Fitting a nanobody to a mixed polar and nonpolar site on ResA

This site on ResA, a bacterial thiol-disulfide oxidoreductase, asks for several kinds of chemistry at once. Its helices present arginines beside nonpolar side chains, while its loops offer acidic groups, a histidine and exposed backbone. A binder has to cover the nonpolar patches and also find partners for the polar groups it shields from water.

The target sequence: MPVEVGMKAPTFALLDAAEGERHSLEEALQRGPVVLAIYKASCQASKTAMPFLERIFRAYPHERLTVWGIAQDSANVTRSFMRRYGVSFPVLLDQDDYAVSRAFDIPATPTIVLIDRDGTVLWQAAGFQKAAMTELSRRVAELLGVEPVDVVAGTDDVPDWVPG

The starting binder, a nanobody (VHH) of 114 residues: QVQLVESGGGLVQAEGSLRLSCLVSGDLFDLGVLGWYRQAPGKQREFVARIVGDSNILYADSVRGRFTISKDNSKKTLYLQMGSLQPEDTAVYYCRLAYYEVYWGQGTQVTVSS

Here is the predicted structure of the unmutated complex.
């Protein structure tokens, strides 16, 4: 069954692509909410979405927010993707037979999930939609108690929707 | 090519202050996550602080309230202002830039005498 809003997110720990550092969802949630994007580098919707997640990563305080990519690709492919699409938040490698992707039972890539400090899924979306990025930014701002940033502004030549 | 060069380390009395600098050459200063790590004798390297953009900052619990990370974008320089220094802060301090790969400086020694 796909992980749905209101459920507890599956816990995990994975190594990042940039240097092999271990990242644990349980530990990250002690600091604050987590946004994660489970994606595949060859997916056009994933390519389109990641720059918007980068804008969210840069817009909100990192002290209380964690942003991760969860890649279904090798470390080398993942680092190349990060360079090409300007991704500076950690991207973790789902290399153990896609264990994290399977645990979340994702319907498509990208699947983007907002997880509250207690592990509850507050929001998710599959594929890419500009409206979803706007809603994600608003929800993150609400959790952090700050003014929302319009992460869609200045993207007139990006499609409103790319299927997953 | 990205290079990171630390400076500003030295010997200081307990309760004293130091400011470390890290000059970043190359194109990635504005694109990566900048930070400070340290390694005390016989211990593993540990996180001290990081900054993303101009104001998105995280500190290790052991330094929160005593250390301040900042940067000067025009000089491509990362800073660590260290206050209320204690002997336990004695370490080699390393500058780090993380993006699709991770870059490290050679380190600068900080020694805090009692």

Numbering runs sequentially along each chain and follows no antibody scheme. All structures and outcomes here are computed, so each verdict rests on a predicted interface and not on an experiment.

The starting design uses all three of its binding loops. CDR1 meets target Phe57 and Arg58, and CDR2 lies along the target from Phe57 to Glu63. CDR3 reaches target Ala18 and Glu19, as well as the stretch from Arg79 to Ser88. Each candidate is made from the best design so far and compared with it, and every substitution is in the binder.

Candidate 1. Is p.Leu31Gln + p.Arg50Thr likely to gain or lose affinity for the target? Result: It is predicted to lose affinity. Leu31 in CDR1 hydrogen-bonds through its backbone to target Arg58, and Arg50 in CDR2 only grazes target His62. The candidate has no reliably modelled position on the target, so its new contacts are unknown. The old ones do not explain the loss, and neither substitution can be singled out. Both are dropped.

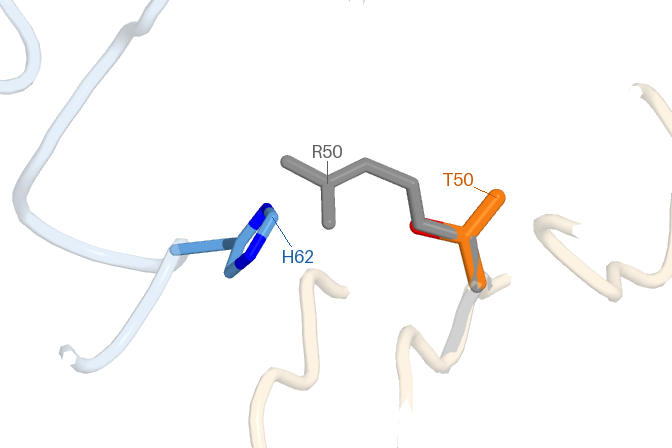
The p.Arg50Thr substitution is overlaid on the earlier pose near target His62, with the old side chain gray, the new one orange and the target blue. These views use one predicted model apiece and draw its polar contacts as dashes; the text counts only contacts that most of the models share.

Candidate 2. Is p.Asn56Lys an upgrade over the best design so far? Result: No, it is a large predicted downgrade. Asn56 in CDR2 hydrogen-bonds to the backbone of target Tyr60 and His62, bonds to the His62 side chain, and rests against Pro61 and His62. With lysine, no dependable complex emerges. A short amide can both donate and accept hydrogen bonds, which probably suits this loop better than a long, charged side chain that only donates. Asn56 stays.

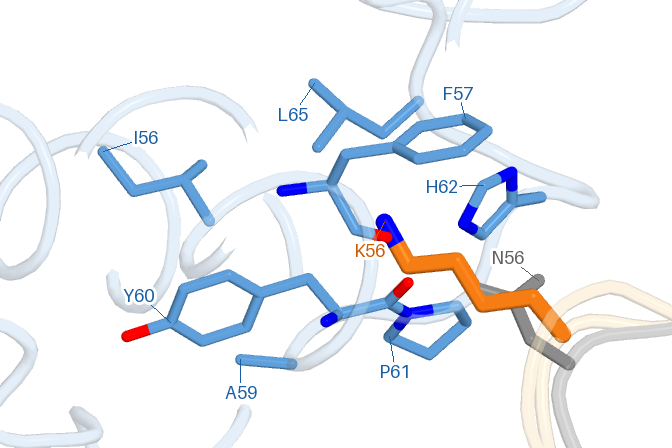
The p.Asn56Lys substitution is overlaid on the earlier pose among target residues including Tyr60, Pro61 and His62.

Candidate 3. What is the predicted effect of p.Asn56Ser + p.Tyr99Leu on binding? Result: Negative, and strongly so. This candidate replaces both the Asn56 amide and the ring of Tyr99 in CDR3, which lies against target Gly86, Val87 and Ser88. Its placement is uncertain. Serine may be too short to keep the hydrogen bonds, and leucine may fit the loop poorly, but this pair cannot separate the two effects. Neither is kept.

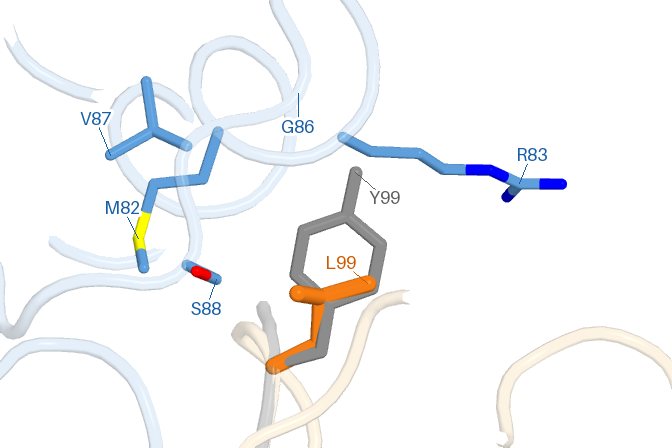
The p.Tyr99Leu substitution is overlaid on the earlier pose beside target Gly86, Val87 and Ser88.

Candidate 4. How does p.Leu31Glu + p.Asn56Asp affect binding strength? Result: Predicted binding strength falls sharply. Leu31's backbone bond to target Arg58 and Asn56's bonds around target His62 give way to an unresolved interface. Aspartate has nearly the shape of asparagine but cannot ordinarily donate a side-chain hydrogen bond to a backbone carbonyl. That is a plausible cause, although the new charge at binder position 31 may contribute. The starting design stands.

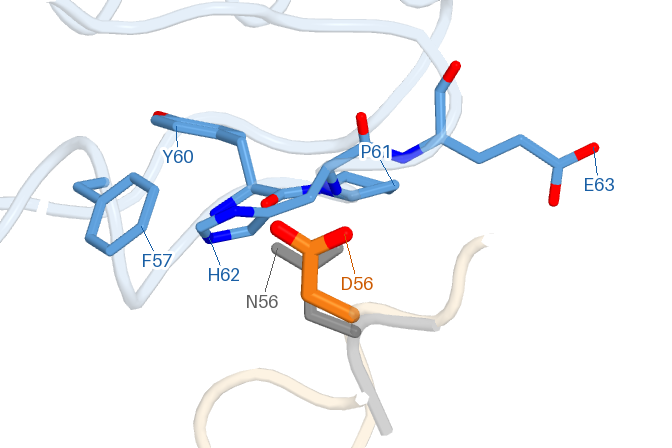
The p.Asn56Asp substitution is overlaid on the earlier pose near target Tyr60, Pro61, His62 and Glu63.

Candidate 5. What is the binding consequence of p.Tyr100Ser? Result: Predicted binding is essentially unaltered. Tyr100 in CDR3 leans on Arg79, Met82 and Arg83 of a target helix. Serine keeps contact with both arginines and loses Met82, while binder Tyr99 gains contact with Arg83. The ring at position 100 therefore seems dispensable, perhaps because its neighbour compensates. With no clear gain, Tyr100 is retained.

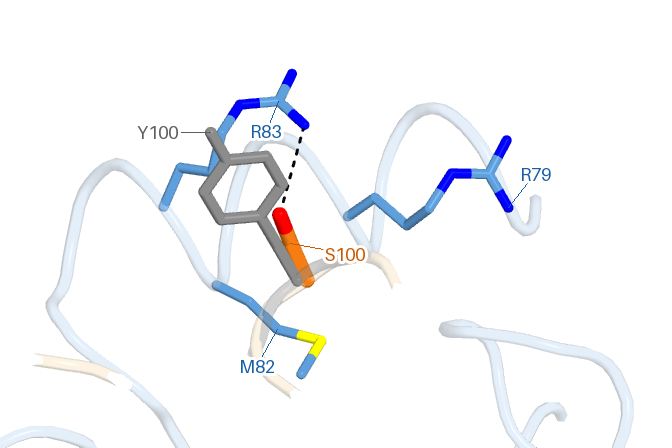
The p.Tyr100Ser substitution is shown with target Arg79, Met82 and Arg83.

Candidate 6. Is p.Tyr99Leu alone likely to gain or lose affinity? Result: A large loss of affinity is predicted. Without the tyrosine against target Gly86, Val87 and Ser88, the binder cannot be placed with confidence. A flat ring probably covers this loop in a way that branched leucine cannot. This substitution is enough to account for a loss like that of candidate 3, leaving the effect of serine at position 56 unknown. Tyr99 stays.

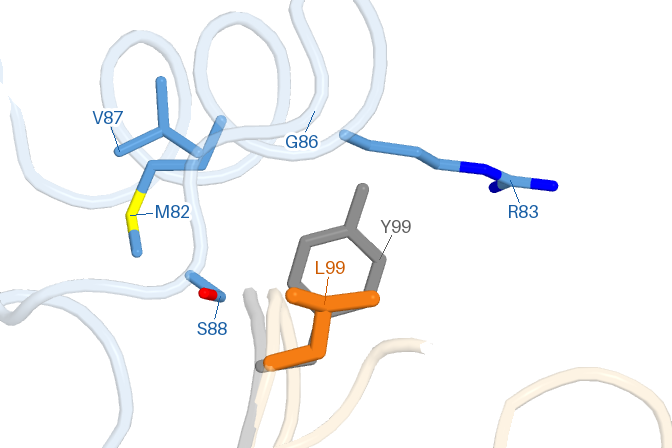
The p.Tyr99Leu substitution is overlaid on the earlier pose with target Met82, Arg83 and Gly86 to Ser88.

Candidate 7. Is p.Asp30Asn + p.Val52Tyr an upgrade for binding? Result: No, it is modelled as a severe downgrade. Asp30 in CDR1 merely brushes target Arg58, whereas Val52 in CDR2 nestles among target Phe57, Arg58 and His62. The candidate yields no trustworthy arrangement. Crowding by the much larger tyrosine is a reasonable guess, though it is not tested alone. Both substitutions are discarded.

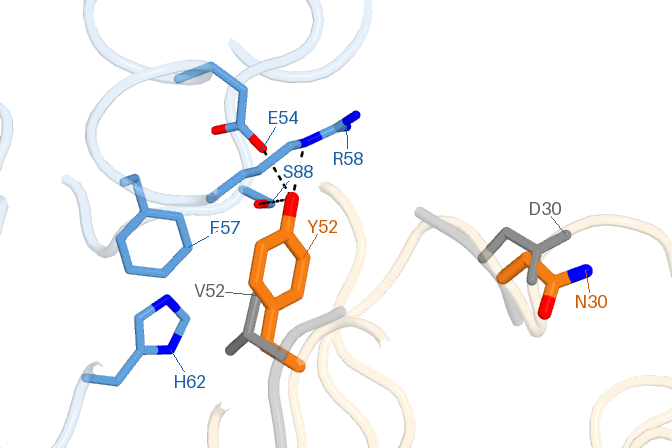
The p.Asp30Asn + p.Val52Tyr substitutions are shown with target residues including Phe57, Arg58 and His62.

Candidate 8. How is p.Arg96Glu + p.Tyr100Trp expected to affect binding? Result: Negatively, by a wide margin. Arg96 in CDR3 forms a salt bridge with target Glu19, and Tyr100 sits against the target helix bearing Met82. The new contacts cannot be established. Glutamate would put like charges together where opposite ones paired, and tryptophan adds bulk beside the helix, so either could be responsible. Neither is carried forward.

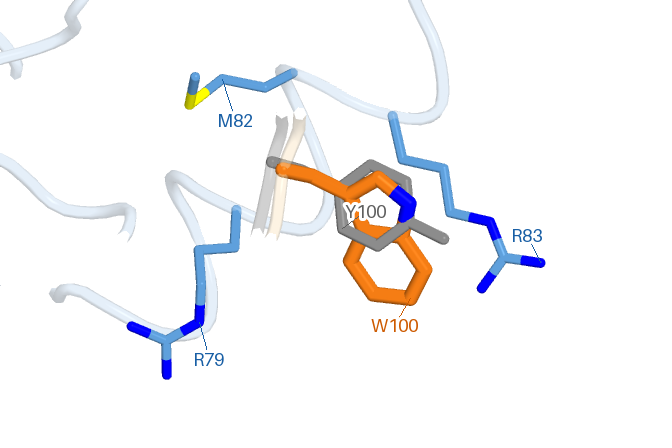
The p.Tyr100Trp substitution is overlaid on the earlier pose beside target Arg79, Met82 and Arg83.

Candidate 9. What impact does p.Val102Thr have on binding strength? Result: Computed binding strength decreases greatly. Val102 in CDR3 fits against target Ala18 and Glu19, and with threonine the binder has no well-defined position. The two side chains have similar shapes, but threonine trades a methyl group for a hydroxyl. This suggests that the spot needs a nonpolar surface and does not repay the cost of taking a hydroxyl out of water. Val102 stays.

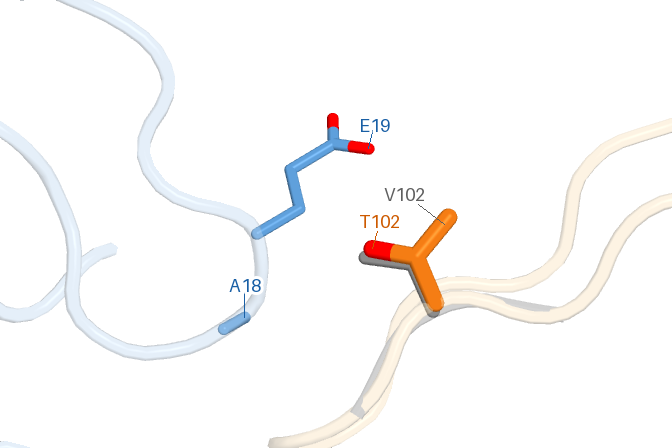
The p.Val102Thr substitution is overlaid on the earlier pose next to target Ala18 and Glu19.

Candidate 10. What does p.Tyr99His mean for binding? Result: Much reduced binding is predicted. Tyrosine's contact with target Gly86 to Ser88 is again replaced by an uncertain interface. Histidine is aromatic, but its ring is smaller and more polar. Taken with the leucine result, this implies that neither aromatic nor nonpolar character is sufficient, and that tyrosine's size or hydroxyl may matter. The starting design remains the best so far.

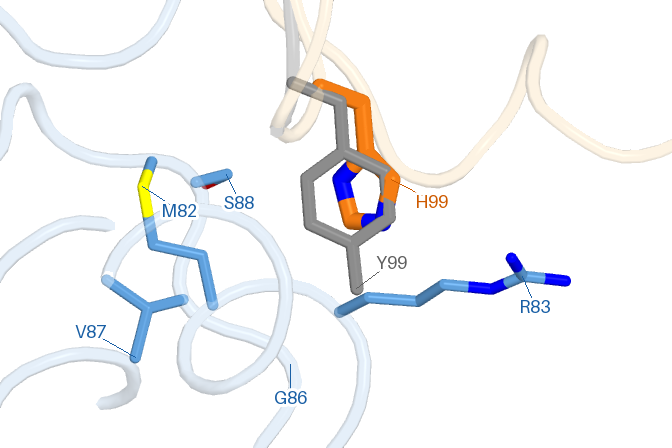
The p.Tyr99His substitution is overlaid on the earlier pose near target Gly86, Val87 and Ser88.

Candidate 11. Is p.Arg96Lys likely to gain or lose affinity? Result: A large gain in affinity is predicted. Both arginine and lysine form the salt bridge from CDR3 to target Glu19, so the contacts do not explain the difference. Lysine's compact charged tip may fit more easily than arginine's broad guanidinium group. This candidate becomes the best design so far, and Lys96 is carried forward.

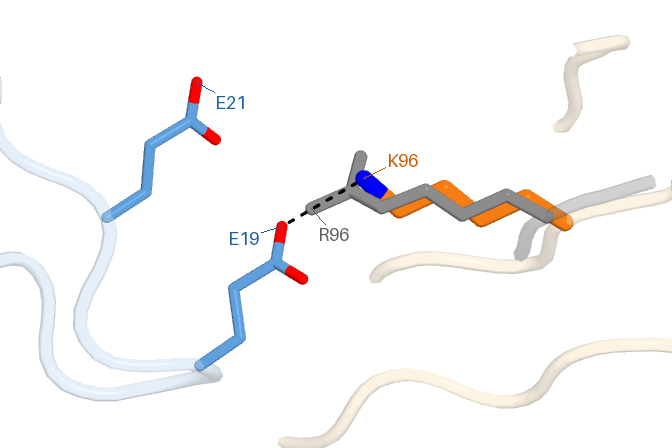
The p.Arg96Lys substitution is shown with target Glu19 and Glu21.

Candidate 12. Is p.Leu31Gly + p.Gly53Leu an upgrade over the Lys96 design? Result: No, the prediction is a steep downgrade. Beforehand, Leu31 bonds through its backbone to target Arg58, which Gly53 in CDR2 scarcely reaches. Afterwards, no convincing complex is found. Glycine could loosen CDR1, while leucine could crowd Arg58 or strain CDR2, and these possibilities cannot be told apart here. Both substitutions are dropped.

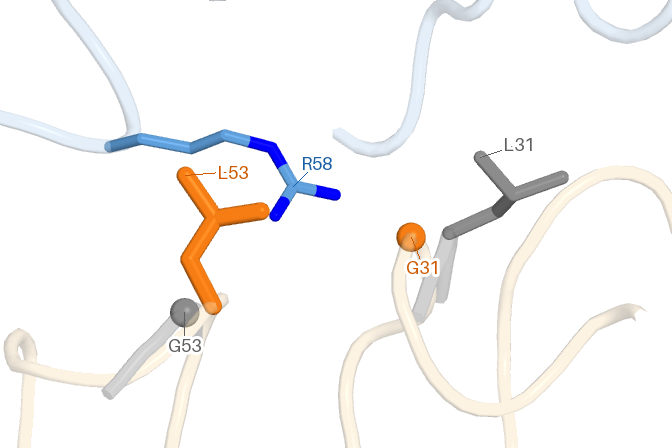
The p.Leu31Gly + p.Gly53Leu substitutions are overlaid on the earlier pose around target Arg58.

Candidate 13. What is the modelled effect of p.Asn56Thr on binding? Result: Negative. In the best design so far, Asn56 hydrogen-bonds to the backbone of target Phe57, Tyr60 and His62, and to the His62 side chain. Threonine bonds to the backbone of target Arg58 instead, and still touches His62 but leaves Pro61. Binder Arg50 gains a hydrogen bond to His62, which apparently does not make up for the amide's lost network. Asn56 stays.

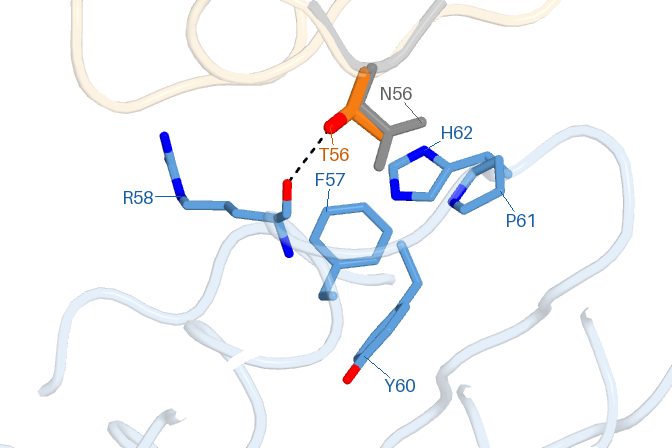
The p.Asn56Thr substitution is shown with target Phe57, Arg58, Tyr60, Pro61 and His62.

Candidate 14. How does p.Leu31Arg + p.Ala98Arg affect binding strength? Result: Predicted binding strength increases. Ala98 in CDR3 has no consistent partner, but Arg98 forms salt bridges with target Asp16 and Glu19 and lies against Pro90. Arg31 keeps the backbone bond to target Arg58. Elsewhere, binder Arg50 gains packing and a hydrogen bond with target His62, while Asn56 loses its bonds to the backbone of Phe57 and His62. Pairing with the acidic loop is a plausible source of the gain, but neither substitution is tested alone. Both join Lys96 in the best design so far.

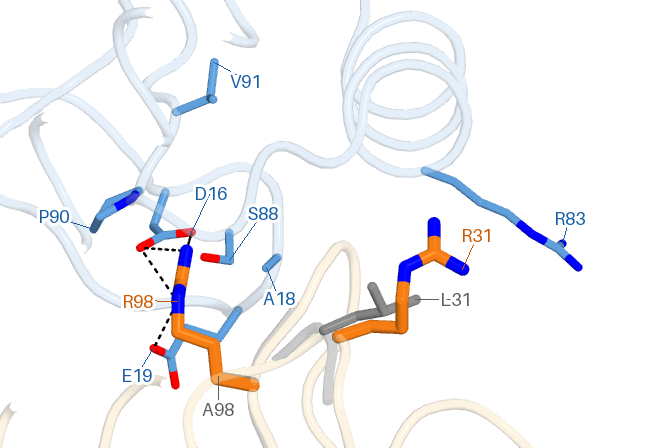
The p.Leu31Arg + p.Ala98Arg substitutions are shown with target residues including Asp16, Glu19 and Pro90.

Candidate 15. What is the binding consequence of p.Leu58His? Result: Enhanced binding is predicted. Binder Leu58 in CDR2 contacts target Glu63, whereas histidine rests against both His62 and Glu63. Binder Asn56 regains its bond to the His62 backbone and adds one to His62 from its own backbone, while binder Arg50 loses its hydrogen bond to that residue. A flat, polar ring may suit this polar loop better than leucine and help Asn56 settle. His58 is kept.

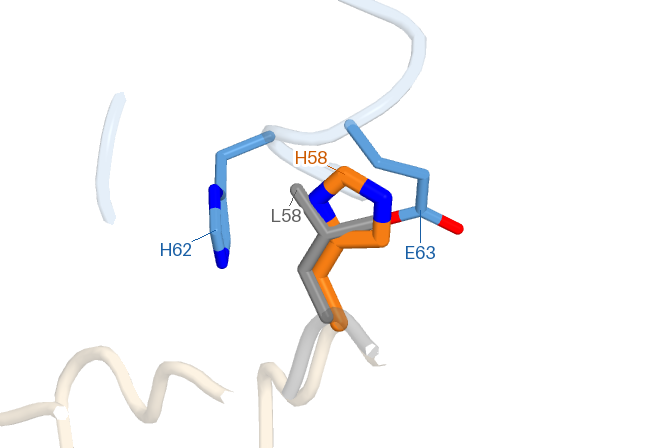
The p.Leu58His substitution is shown with target His62 and Glu63.

The best design overall is candidate 15, which carries p.Leu31Arg + p.Leu58His + p.Arg96Lys + p.Ala98Arg. Its interface is modelled with confidence, and it is predicted to bind far better than the starting design.

Its sequence: QVQLVESGGGLVQAEGSLRLSCLVSGDLFDRGVLGWYRQAPGKQREFVARIVGDSNIHYADSVRGRFTISKDNSKKTLYLQMGSLQPEDTAVYYCKLRYYEVYWGQGTQVTVSS

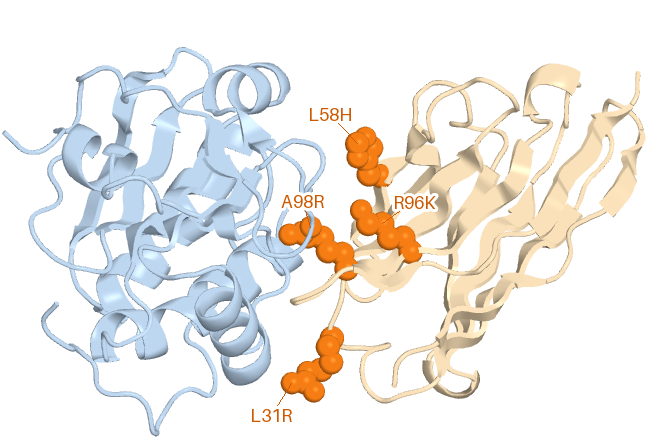
The whole final complex is shown with the target pale blue, the binder pale orange and the side chains that differ from the start as orange spheres.

What does this target want from a binder?

At the target's acidic loop, the predictions favor positive charge from CDR3. Lysine is preferred to arginine at binder position 96, facing target Glu19. Binder Arg98 reaches both Asp16 and Glu19, although its benefit is seen only together with Arg31. Nearby, binder position 102 favors nonpolar valine. Position 99 favors tyrosine, which in the final model covers target Gly86 to Ser88 and hydrogen-bonds to the backbone of Met82 and Arg83. Position 100 is more forgiving and accepts serine.

Around target His62, the predictions favor asparagine at binder position 56 for hydrogen bonding and histidine at binder position 58 for packing. The binder's compact Val33 and Val52 cover target Phe57, though neither is varied alone.

The predictions argue against lysine or threonine at binder position 56, leucine or histidine at 99, and threonine at 102. Acidic residues at 56 or 96 and bulky ones at 52 or 53 also look unfavorable, but that evidence comes only from paired substitutions.